A lysine projects from a short helix of the target, a helix-turn-helix protein from Halanaerobium, with two more lysines about a turn away. Together they form a positively charged patch, bordered by an exposed isoleucine and a neighbouring loop. The binder was an antibody Fv, numbered here sequentially along each chain and not by an antibody scheme. All structures and changes in binding described here were predicted, and none was measured.

Target sequence: MSAKLAQKIKRLRKEQNLTQIKLAKKAGIAQSFLSNIENDLQSPSLKNLEKISKALDISLPDLLK

Starting heavy and light chains: VH: EVQLLQSGAELVRPGALVKLSCKASGFDITKIDVHWVKQRPEQGLEWFGWIMPRDGFTIYDPKFQGKASITADTSSNTAYLQLSSLTSEDTAVYYCAGEGYETDPLEYWGQGTSVTVSS VL: DVLMTQTPLSLPVSLGDQASISCRSSQSLRDSDGNDILEWYLQKPGQSPKLLIYKASNRFSGVPDRFSGSGSGTDFTLKISRVEAEDLGVYYCFQQLDVPDTFGGGTKLEIK

The two are predicted to dock like this:
Amino acid sequence: MSAKLAQKIKRLRKEQNLTQIKLAKKAGIAQSFLSNIENDLQSPSLKNLEKISKALDISLPDLLK
Amino acid sequence: EVQLLQSGAELVRPGALVKLSCKASGFDITKIDVHWVKQRPEQGLEWFGWIMPRDGFTIYDPKFQGKASITADTSSNTAYLQLSSLTSEDTAVYYCAGEGYETDPLEYWGQGTSVTVSS
Amino acid sequence: DVLMTQTPLSLPVSLGDQASISCRSSQSLRDSDGNDILEWYLQKPGQSPKLLIYKASNRFSGVPDRFSGSGSGTDFTLKISRVEAEDLGVYYCFQQLDVPDTFGGGTKLEIK
């Protein structure tokens, strides 16, 4: 479950040609936090997922599918 | 041949508004992120924001929120900086700088635009 | 905000001397890949800044090998092994790990 979400966030980020630093800045989160999420080392809160989804221009429901 | 070309010097009155341009020449502006940097006379460099021209997303240093408006027009290959409610503290050279594709350093610098605010 | 503190503010040298410039950040500049997101720029009188060093130690294309960057985390150094007249100007360190991106206050390299 969380591994699939981590992989999806990373894939969408790379499709947009964003570095982790750039996505983290766009989402208003720390770069180290984004790295932990993408490596499935930390589960984001719903609030942080909302920030990430907005930065990736995808709805939160679609991100969670 | 790859360069950022900035608009010419501006002499303006307090309270006025000015819009500065930064045109990408020899490449597509959507391939970089554009940063804006202020340098007051005899002072150091001060970063105050950037834009991703490919989707128009911007971030500002909070100190410049409301003072500066950063935009881009991909059809004209140009980024813009609008400064409002000008005071003598806005007298400076304004640089645009481009962050290379997939690199983080500011590889490309415009020549700077001098803005002088005088009564 | 990440505070970038450069020392010295002014560095008088003779041509041919070694020069060393320090930059300290108020927090680590290390990203998750282990890179230090720290750059060095030179601004010669009347010119735009030019990139010298990125990721703390990588020389940008065309930068002479007398320039070297070192350090990690919060402490960084730029060294110039044999100062030439074209090296004179103001040197800035810069971080873009966290918003707002920030410059150091500058170090003026000038002739004694």

In the starting model, that first lysine, target Lys22, formed salt bridges with heavy Asp33 and Glu99 and lay against heavy Trp50 and Met52. Target Lys25 paired with light Asp101 and touched heavy Trp50, heavy Ile59 and light Val99, while target Lys26 paired with heavy Asp55. Light Ile37 and Leu97 covered target Ile21. This design was the first lead.

## Round 1: heavy 57 and light 32

Heavy phenylalanine 57 to tyrosine was combined with light serine 32 to aspartate. The phenylalanine had rested against target Lys26, and the serine had hydrogen-bonded to target Gln20, Gln31 and Ser35. Against the current lead, the pair was predicted to leave a poorer binder. No reliable pose emerged, so neither substitution could be singled out.

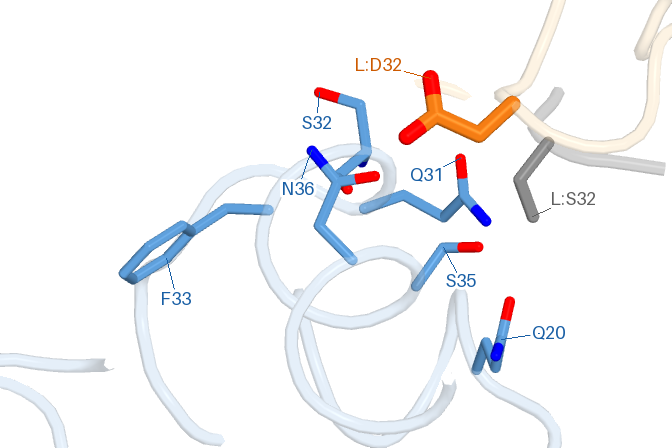
Light serine 32 to aspartate near target Gln20, Gln31 and Ser35, with the old side chain gray, the new one orange and target residues blue. These views use one predicted model apiece and draw its polar contacts as dashes; the discussion ignores those that don't recur across predictions.

## Round 2: heavy 55 and light 32

Heavy aspartate 55 to serine altered the partner of target Lys26, while light serine 32 to glutamine lengthened the hydrogen-bonding side chain in CDR-L1. The change hurt predicted binding. The complex could not be modelled with confidence, but serine cannot form a salt bridge, and glutamine may have been too long for its place.

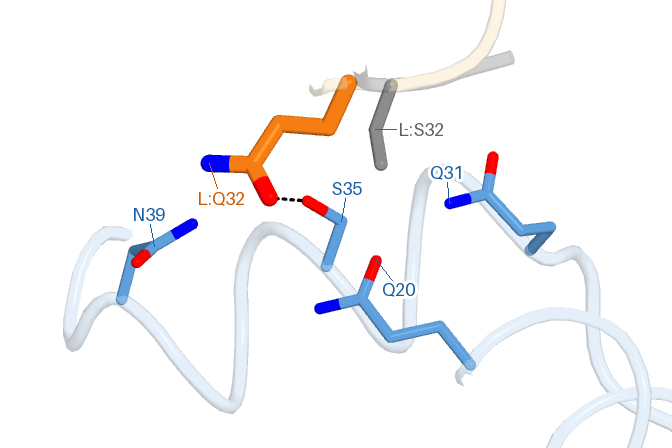
Light serine 32 to glutamine, with target Gln20, Gln31, Ser35 and Asn39.

## Round 3: light 97

Light leucine 97 to tyrosine changed a CDR-L3 residue that had lain against target Ile21. The substitution weakened the predicted interaction. Its pose was uncertain, though a rigid ring with a polar tip plausibly fitted the branched isoleucine less well than leucine had.

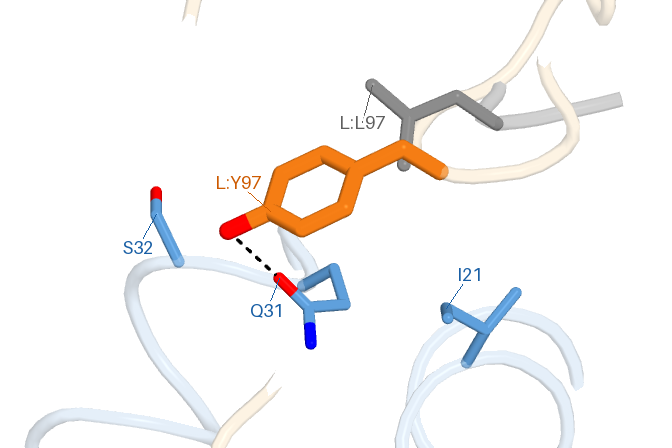
Light leucine 97 to tyrosine, with target Ile21, Gln31 and Ser32.

## Round 4: heavy 101 and light 97

Heavy tyrosine 101 to phenylalanine, at a contact with target Asn17, accompanied light leucine 97 to phenylalanine, beside target Ile21. Of the current lead and this variant, the lead was the better predicted binder. There was no trustworthy structure to inspect. Both rings tried at light 97 had now appeared in poorer designs, suggesting limited room, although the heavy substitution could also have contributed.

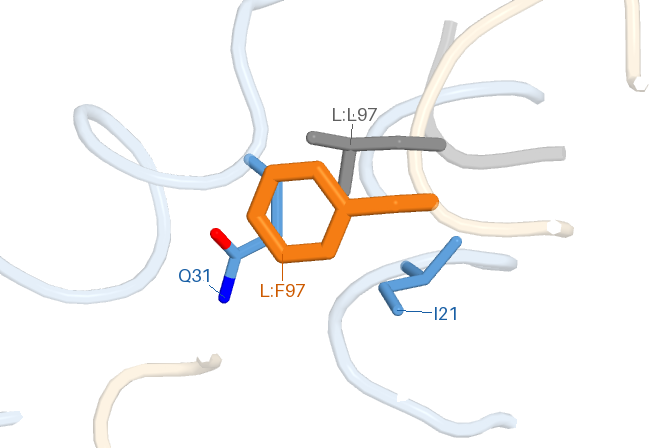
Light leucine 97 to phenylalanine, with target Ile21 and Gln31.

## Round 5: heavy 52 and light 32

Heavy methionine 52 to asparagine came with light serine 32 to asparagine. The methionine had touched target Leu18, Lys22 and Lys26, and the serine still held its hydrogen bonds. Together they were a large setback for predicted binding, and no dependable pose was found. Lysine has a long hydrocarbon stem beneath its charge, which a short amide would probably cover poorly, but the loss could not be divided between the substitutions.

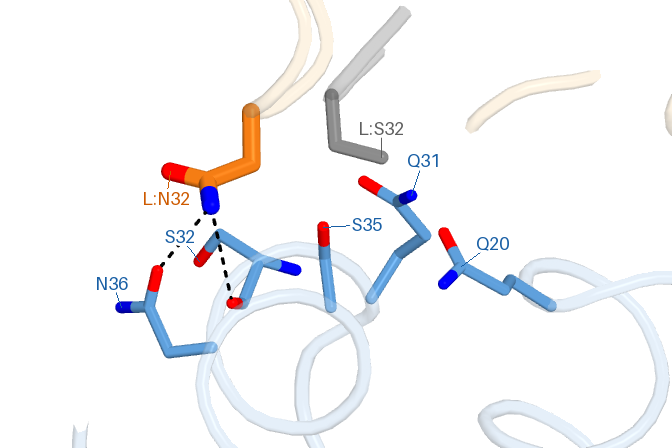
Light serine 32 to asparagine, with target Gln20, Gln31, Ser35 and Asn36.

## Round 6: heavy 55 and light 96

The substitutions were heavy aspartate 55 to threonine, opposite target Lys26, and light glutamine 96 to serine, whose backbone had hydrogen-bonded to target Lys25. The result was predicted to be a poorer binder than the current lead, with an unresolved pose. A backbone bond can survive a side-chain change, so losing the aspartate's charge was the simpler explanation, though an unproven one.

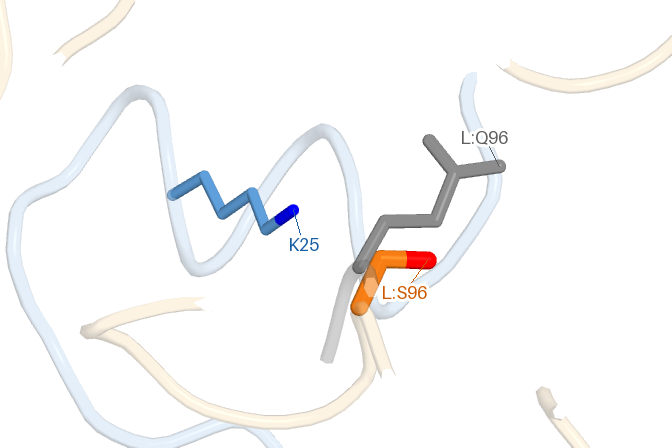
Light glutamine 96 to serine, with target Lys25.

## Round 7: heavy 99 and 103

Heavy glutamate 99 to serine and heavy threonine 103 to serine both fell in CDR-H3. The glutamate had formed a salt bridge with target Lys22, whereas the threonine had no consistent contact. The change helped predicted binding, and the variant became the current lead.

Heavy Ser99 now hydrogen-bonded to Lys22, as did the backbones of heavy Ser103 and Gly100. Heavy Asp33 kept its salt bridge and also packed against the lysine, and heavy Glu102 met target Asn17. Light Ser32 lost its bonds to target Gln20 and Gln31, and light Ile37 left target Ile21. The smaller side chains may have let the loop close around the lysine's charged tip, although neither was tested alone.

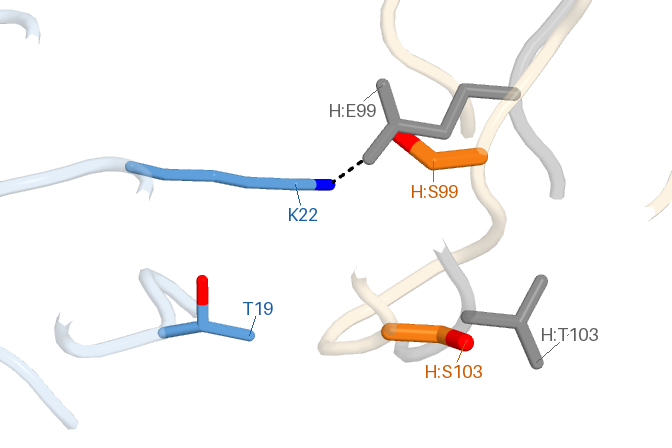
Heavy glutamate 99 to serine and threonine 103 to serine, with target Thr19 and Lys22.

## Round 8: heavy 33 and 54

Heavy aspartate 33 to phenylalanine replaced the remaining acidic partner of target Lys22. Alongside it, heavy arginine 54 to histidine changed a residue that, in the new lead, hydrogen-bonded to the backbone of target Gln16. The pair greatly weakened the predicted interaction and gave no credible pose. Enclosing a lysine without a countercharge is costly, and histidine may have lacked arginine's reach.

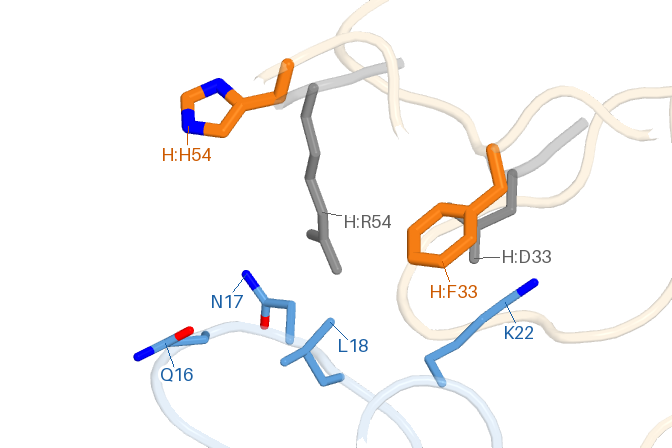
Heavy aspartate 33 to phenylalanine and arginine 54 to histidine, with target Gln16, Asn17, Leu18 and Lys22.

## Round 9: light 32

Light serine 32 to aspartate was tried alone, the serine now bonding only to target Ser35. Of the two designs, the current lead was expected to bind better. The aspartate touched Ser35 without hydrogen-bonding to it. A small neutral hydroxyl apparently suited this spot better, consistent with the earlier paired substitutions here.

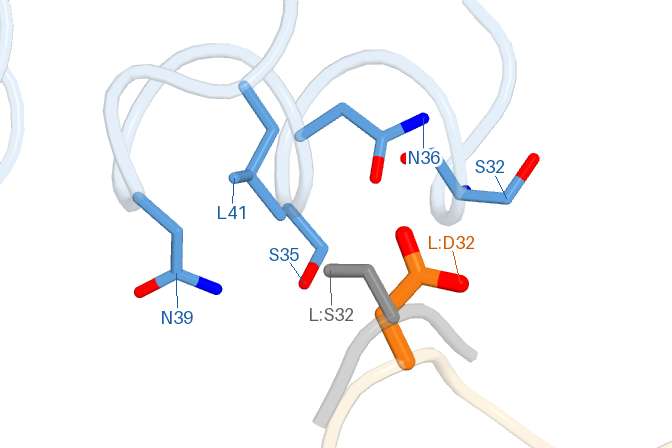
Light serine 32 to aspartate, with target Ser32, Ser35, Asn36 and Asn39.

## Round 10: heavy 55

Heavy aspartate 55 to glycine removed the side chain that had paired with target Lys26. It was a setback for predicted binding. Glycine made no lasting contact, and three other contacts disappeared: heavy Met52 with Lys26, heavy Arg54 with target Gln16, and heavy Ser99 with target Lys22. New backbone bonds from light Ser32 and Leu97 evidently did not compensate. With serine and threonine also found in poorer designs, the aspartate's charge probably helped seat CDR-H2.

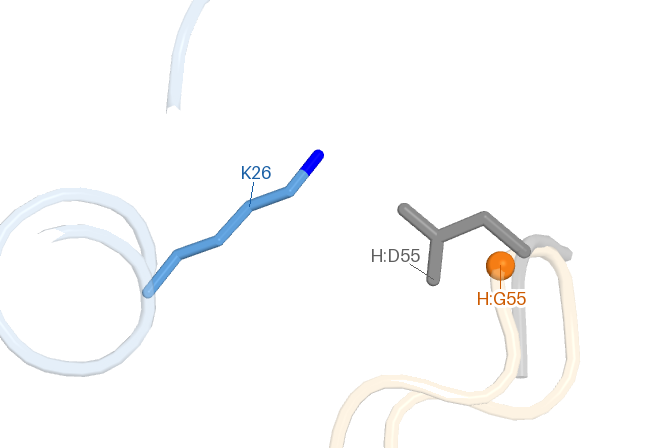
Heavy aspartate 55 to glycine, with target Lys26.

## Round 11: heavy 102

Heavy glutamate 102 to aspartate shortened a side chain lying against target Asn17. Predicted binding was about the same as for the current lead, which was retained. Aspartate kept both the contact and the charge, so the extra length seemed to matter little.

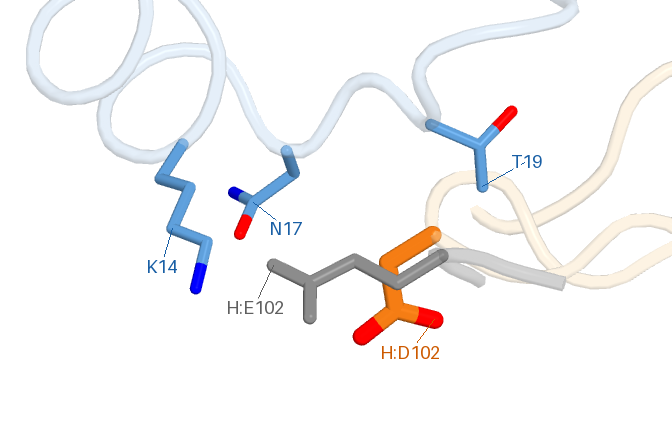
Heavy glutamate 102 to aspartate, with target Lys14, Asn17 and Thr19.

## Round 12: light 31

Light aspartate 31 to glutamate lengthened a residue that had only grazed target Gln31. The change was roughly neutral for predicted binding and was not kept. Glutamate did reach Gln31 with a hydrogen bond, but such a bond may gain little over those both groups already make with water.

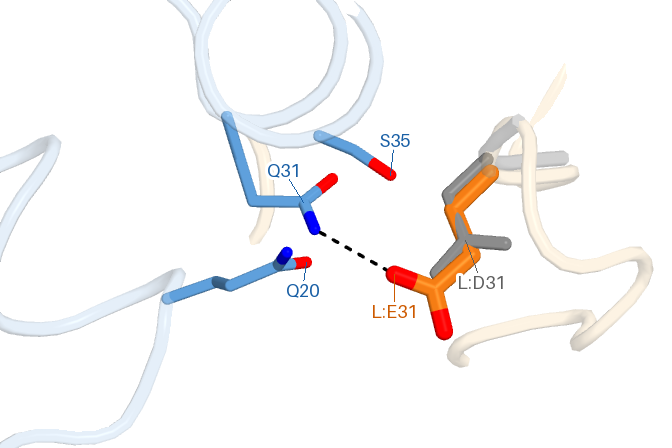
Light aspartate 31 to glutamate, with target Gln20, Gln31 and Ser35.

## Round 13: heavy 33 and 54

Heavy aspartate 33 to tyrosine and heavy arginine 54 to lysine revisited the partners of target Lys22 and the target Gln16 backbone. They weakened the computed interaction. The tyrosine lay against target Leu18 and Lys22 but offered no salt bridge, and heavy Lys54 found no stable partner. Hydrogen bonds from heavy Tyr101 to target Asn17 and from light Asp33 to target Asn39 also vanished. As in round 8, losing either the acid or the arginine could have been responsible.

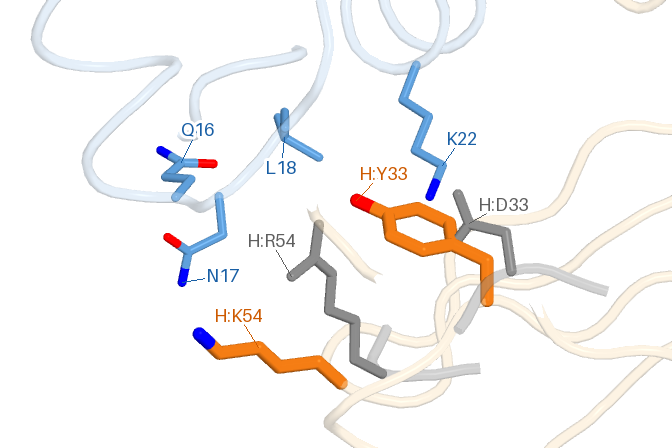
Heavy aspartate 33 to tyrosine and arginine 54 to lysine, with target Gln16, Asn17, Leu18 and Lys22.

## Round 14: heavy 54 and light 32

Heavy arginine 54 to tryptophan and light serine 32 to methionine replaced residues hydrogen-bonded to the target Gln16 backbone and target Ser35, respectively. The prediction favored the current lead over the variant. Tryptophan only brushed target Gln16 and Lys26, while methionine spread over target Ser32, Ser35 and Asn36. Added bulk on these polar surfaces seemingly did not repay the lost bonds.

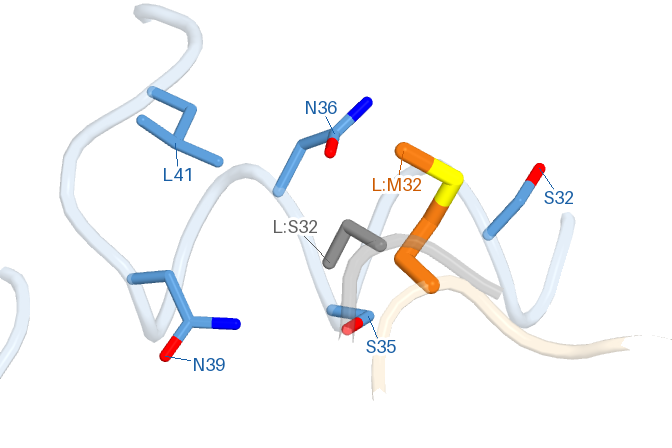
Light serine 32 to methionine, with target Ser32, Ser35, Asn36 and Asn39.

## Round 15: heavy 50 and 101

Heavy tryptophan 50 to glutamate was paired with heavy tyrosine 101 to histidine. The tryptophan had packed against target Lys22 and Lys25, and the tyrosine had both touched and hydrogen-bonded to target Asn17. This was a major setback for predicted binding, with no convincing pose. An acid near two lysines looks attractive, but their stems may have needed the broad ring more. The histidine's share remained unknown.

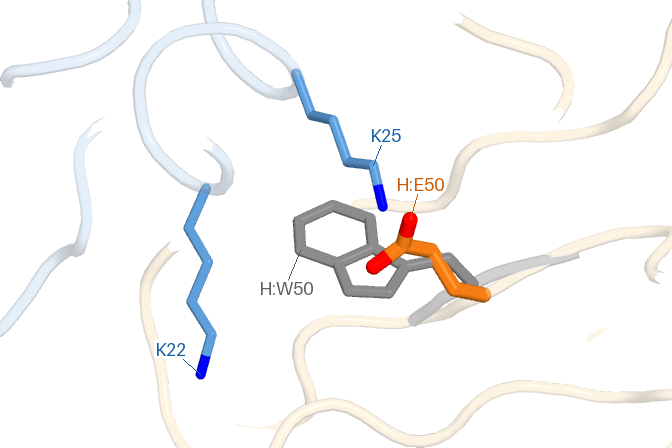
Heavy tryptophan 50 to glutamate, laid onto the earlier design's pose, with target Lys22 and Lys25.

## Round 16: heavy 101

Heavy tyrosine 101 to leucine changed that same partner of target Asn17 on its own. It was predicted to make a better binder and became the current lead. Leucine kept the packing and gave up the hydrogen bond, so the contacts did not explain the gain. A smaller, nonaromatic side chain may have fitted the loop more easily; phenylalanine and histidine had been tried only in pairs.

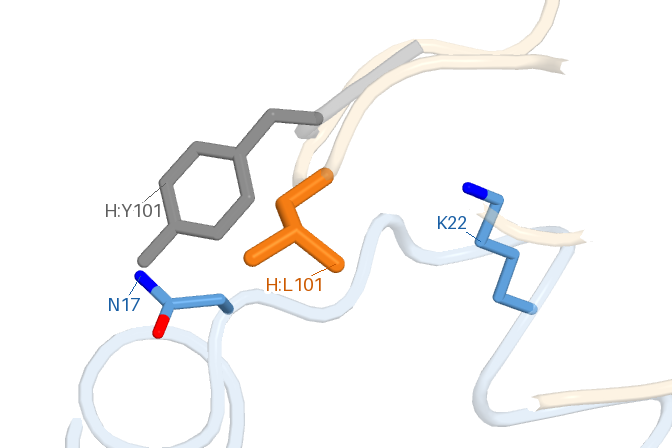
Heavy tyrosine 101 to leucine, with target Asn17 and Lys22.

## Round 17: heavy 104 and light 31

Heavy aspartate 104 to glutamate came with light aspartate 31 to isoleucine. The heavy aspartate had hydrogen-bonded to target Thr19 and packed against it and target Ile21, while the light one scarcely met target Gln31. The change helped predicted binding, and both substitutions were kept.

Heavy Glu104 preserved its predecessor's contacts, light Ile31 settled against Gln31, and light Ile37 returned to Ile21. Heavy Asp33 lost its packing on target Lys22 but kept the salt bridge, and light Asp33 lost its bond to target Asn39. Better nonpolar contact around Ile21 and Gln31 was a plausible cause, but neither substitution could take sole credit.

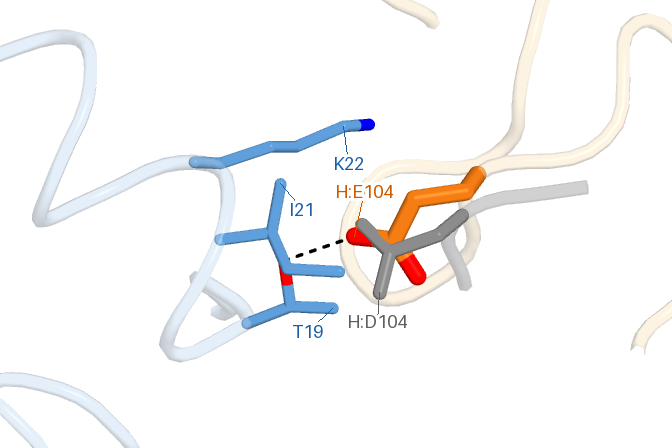
Heavy aspartate 104 to glutamate, with target Thr19, Ile21 and Lys22.

## What the target favors

The best design carried heavy Ser99, Leu101, Ser103 and Glu104, together with light Ile31. It was predicted to bind far better than the starting antibody, with a confidently modelled interface.

Final heavy and light chains: VH: EVQLLQSGAELVRPGALVKLSCKASGFDITKIDVHWVKQRPEQGLEWFGWIMPRDGFTIYDPKFQGKASITADTSSNTAYLQLSSLTSEDTAVYYCAGSGLESEPLEYWGQGTSVTVSS VL: DVLMTQTPLSLPVSLGDQASISCRSSQSLRISDGNDILEWYLQKPGQSPKLLIYKASNRFSGVPDRFSGSGSGTDFTLKISRVEAEDLGVYYCFQQLDVPDTFGGGTKLEIK

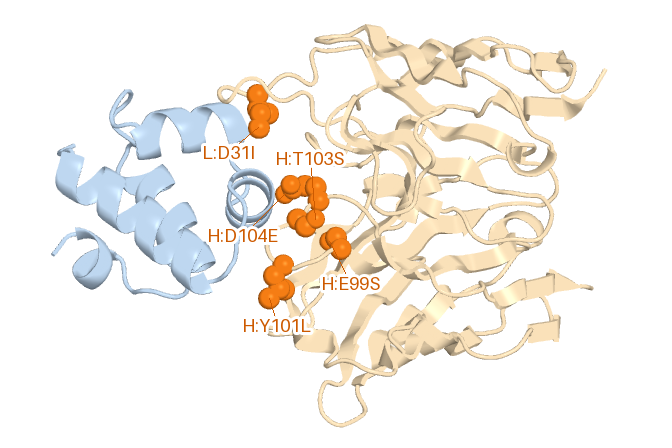
The whole final complex, with the target pale blue, the binder pale orange and side chains that differ from the start as orange spheres.

The predictions favored giving each of the three target lysines an acidic partner: heavy Asp33 for Lys22, heavy Asp55 for Lys26 and, though never varied, light Asp101 for Lys25. They also favored nonpolar cover for the lysine stems, supplied by heavy Trp50, Met52 and Phe57. Around the tip of Lys22, the preferred arrangement had serines at heavy 99 and 103 and a set of CDR-H3 backbone hydrogen bonds in place of a second acid.

At the edges, the models favored aliphatic side chains: heavy Leu101 against target Asn17, light Leu97 and Ile37 against target Ile21, and light Ile31 against target Gln31. The favored polar contacts were heavy Arg54 to the backbone of target Gln16 and Asn17, heavy Glu104 to target Thr19, and a small hydroxyl at light 32 to target Ser35.

The predictions argued against removing the charge at heavy 55, placing a ring at light 97 or enlarging light 32. On evidence from paired substitutions only, they also discouraged rings at heavy 33, replacing heavy Arg54, and polar side chains at heavy 50 or 52.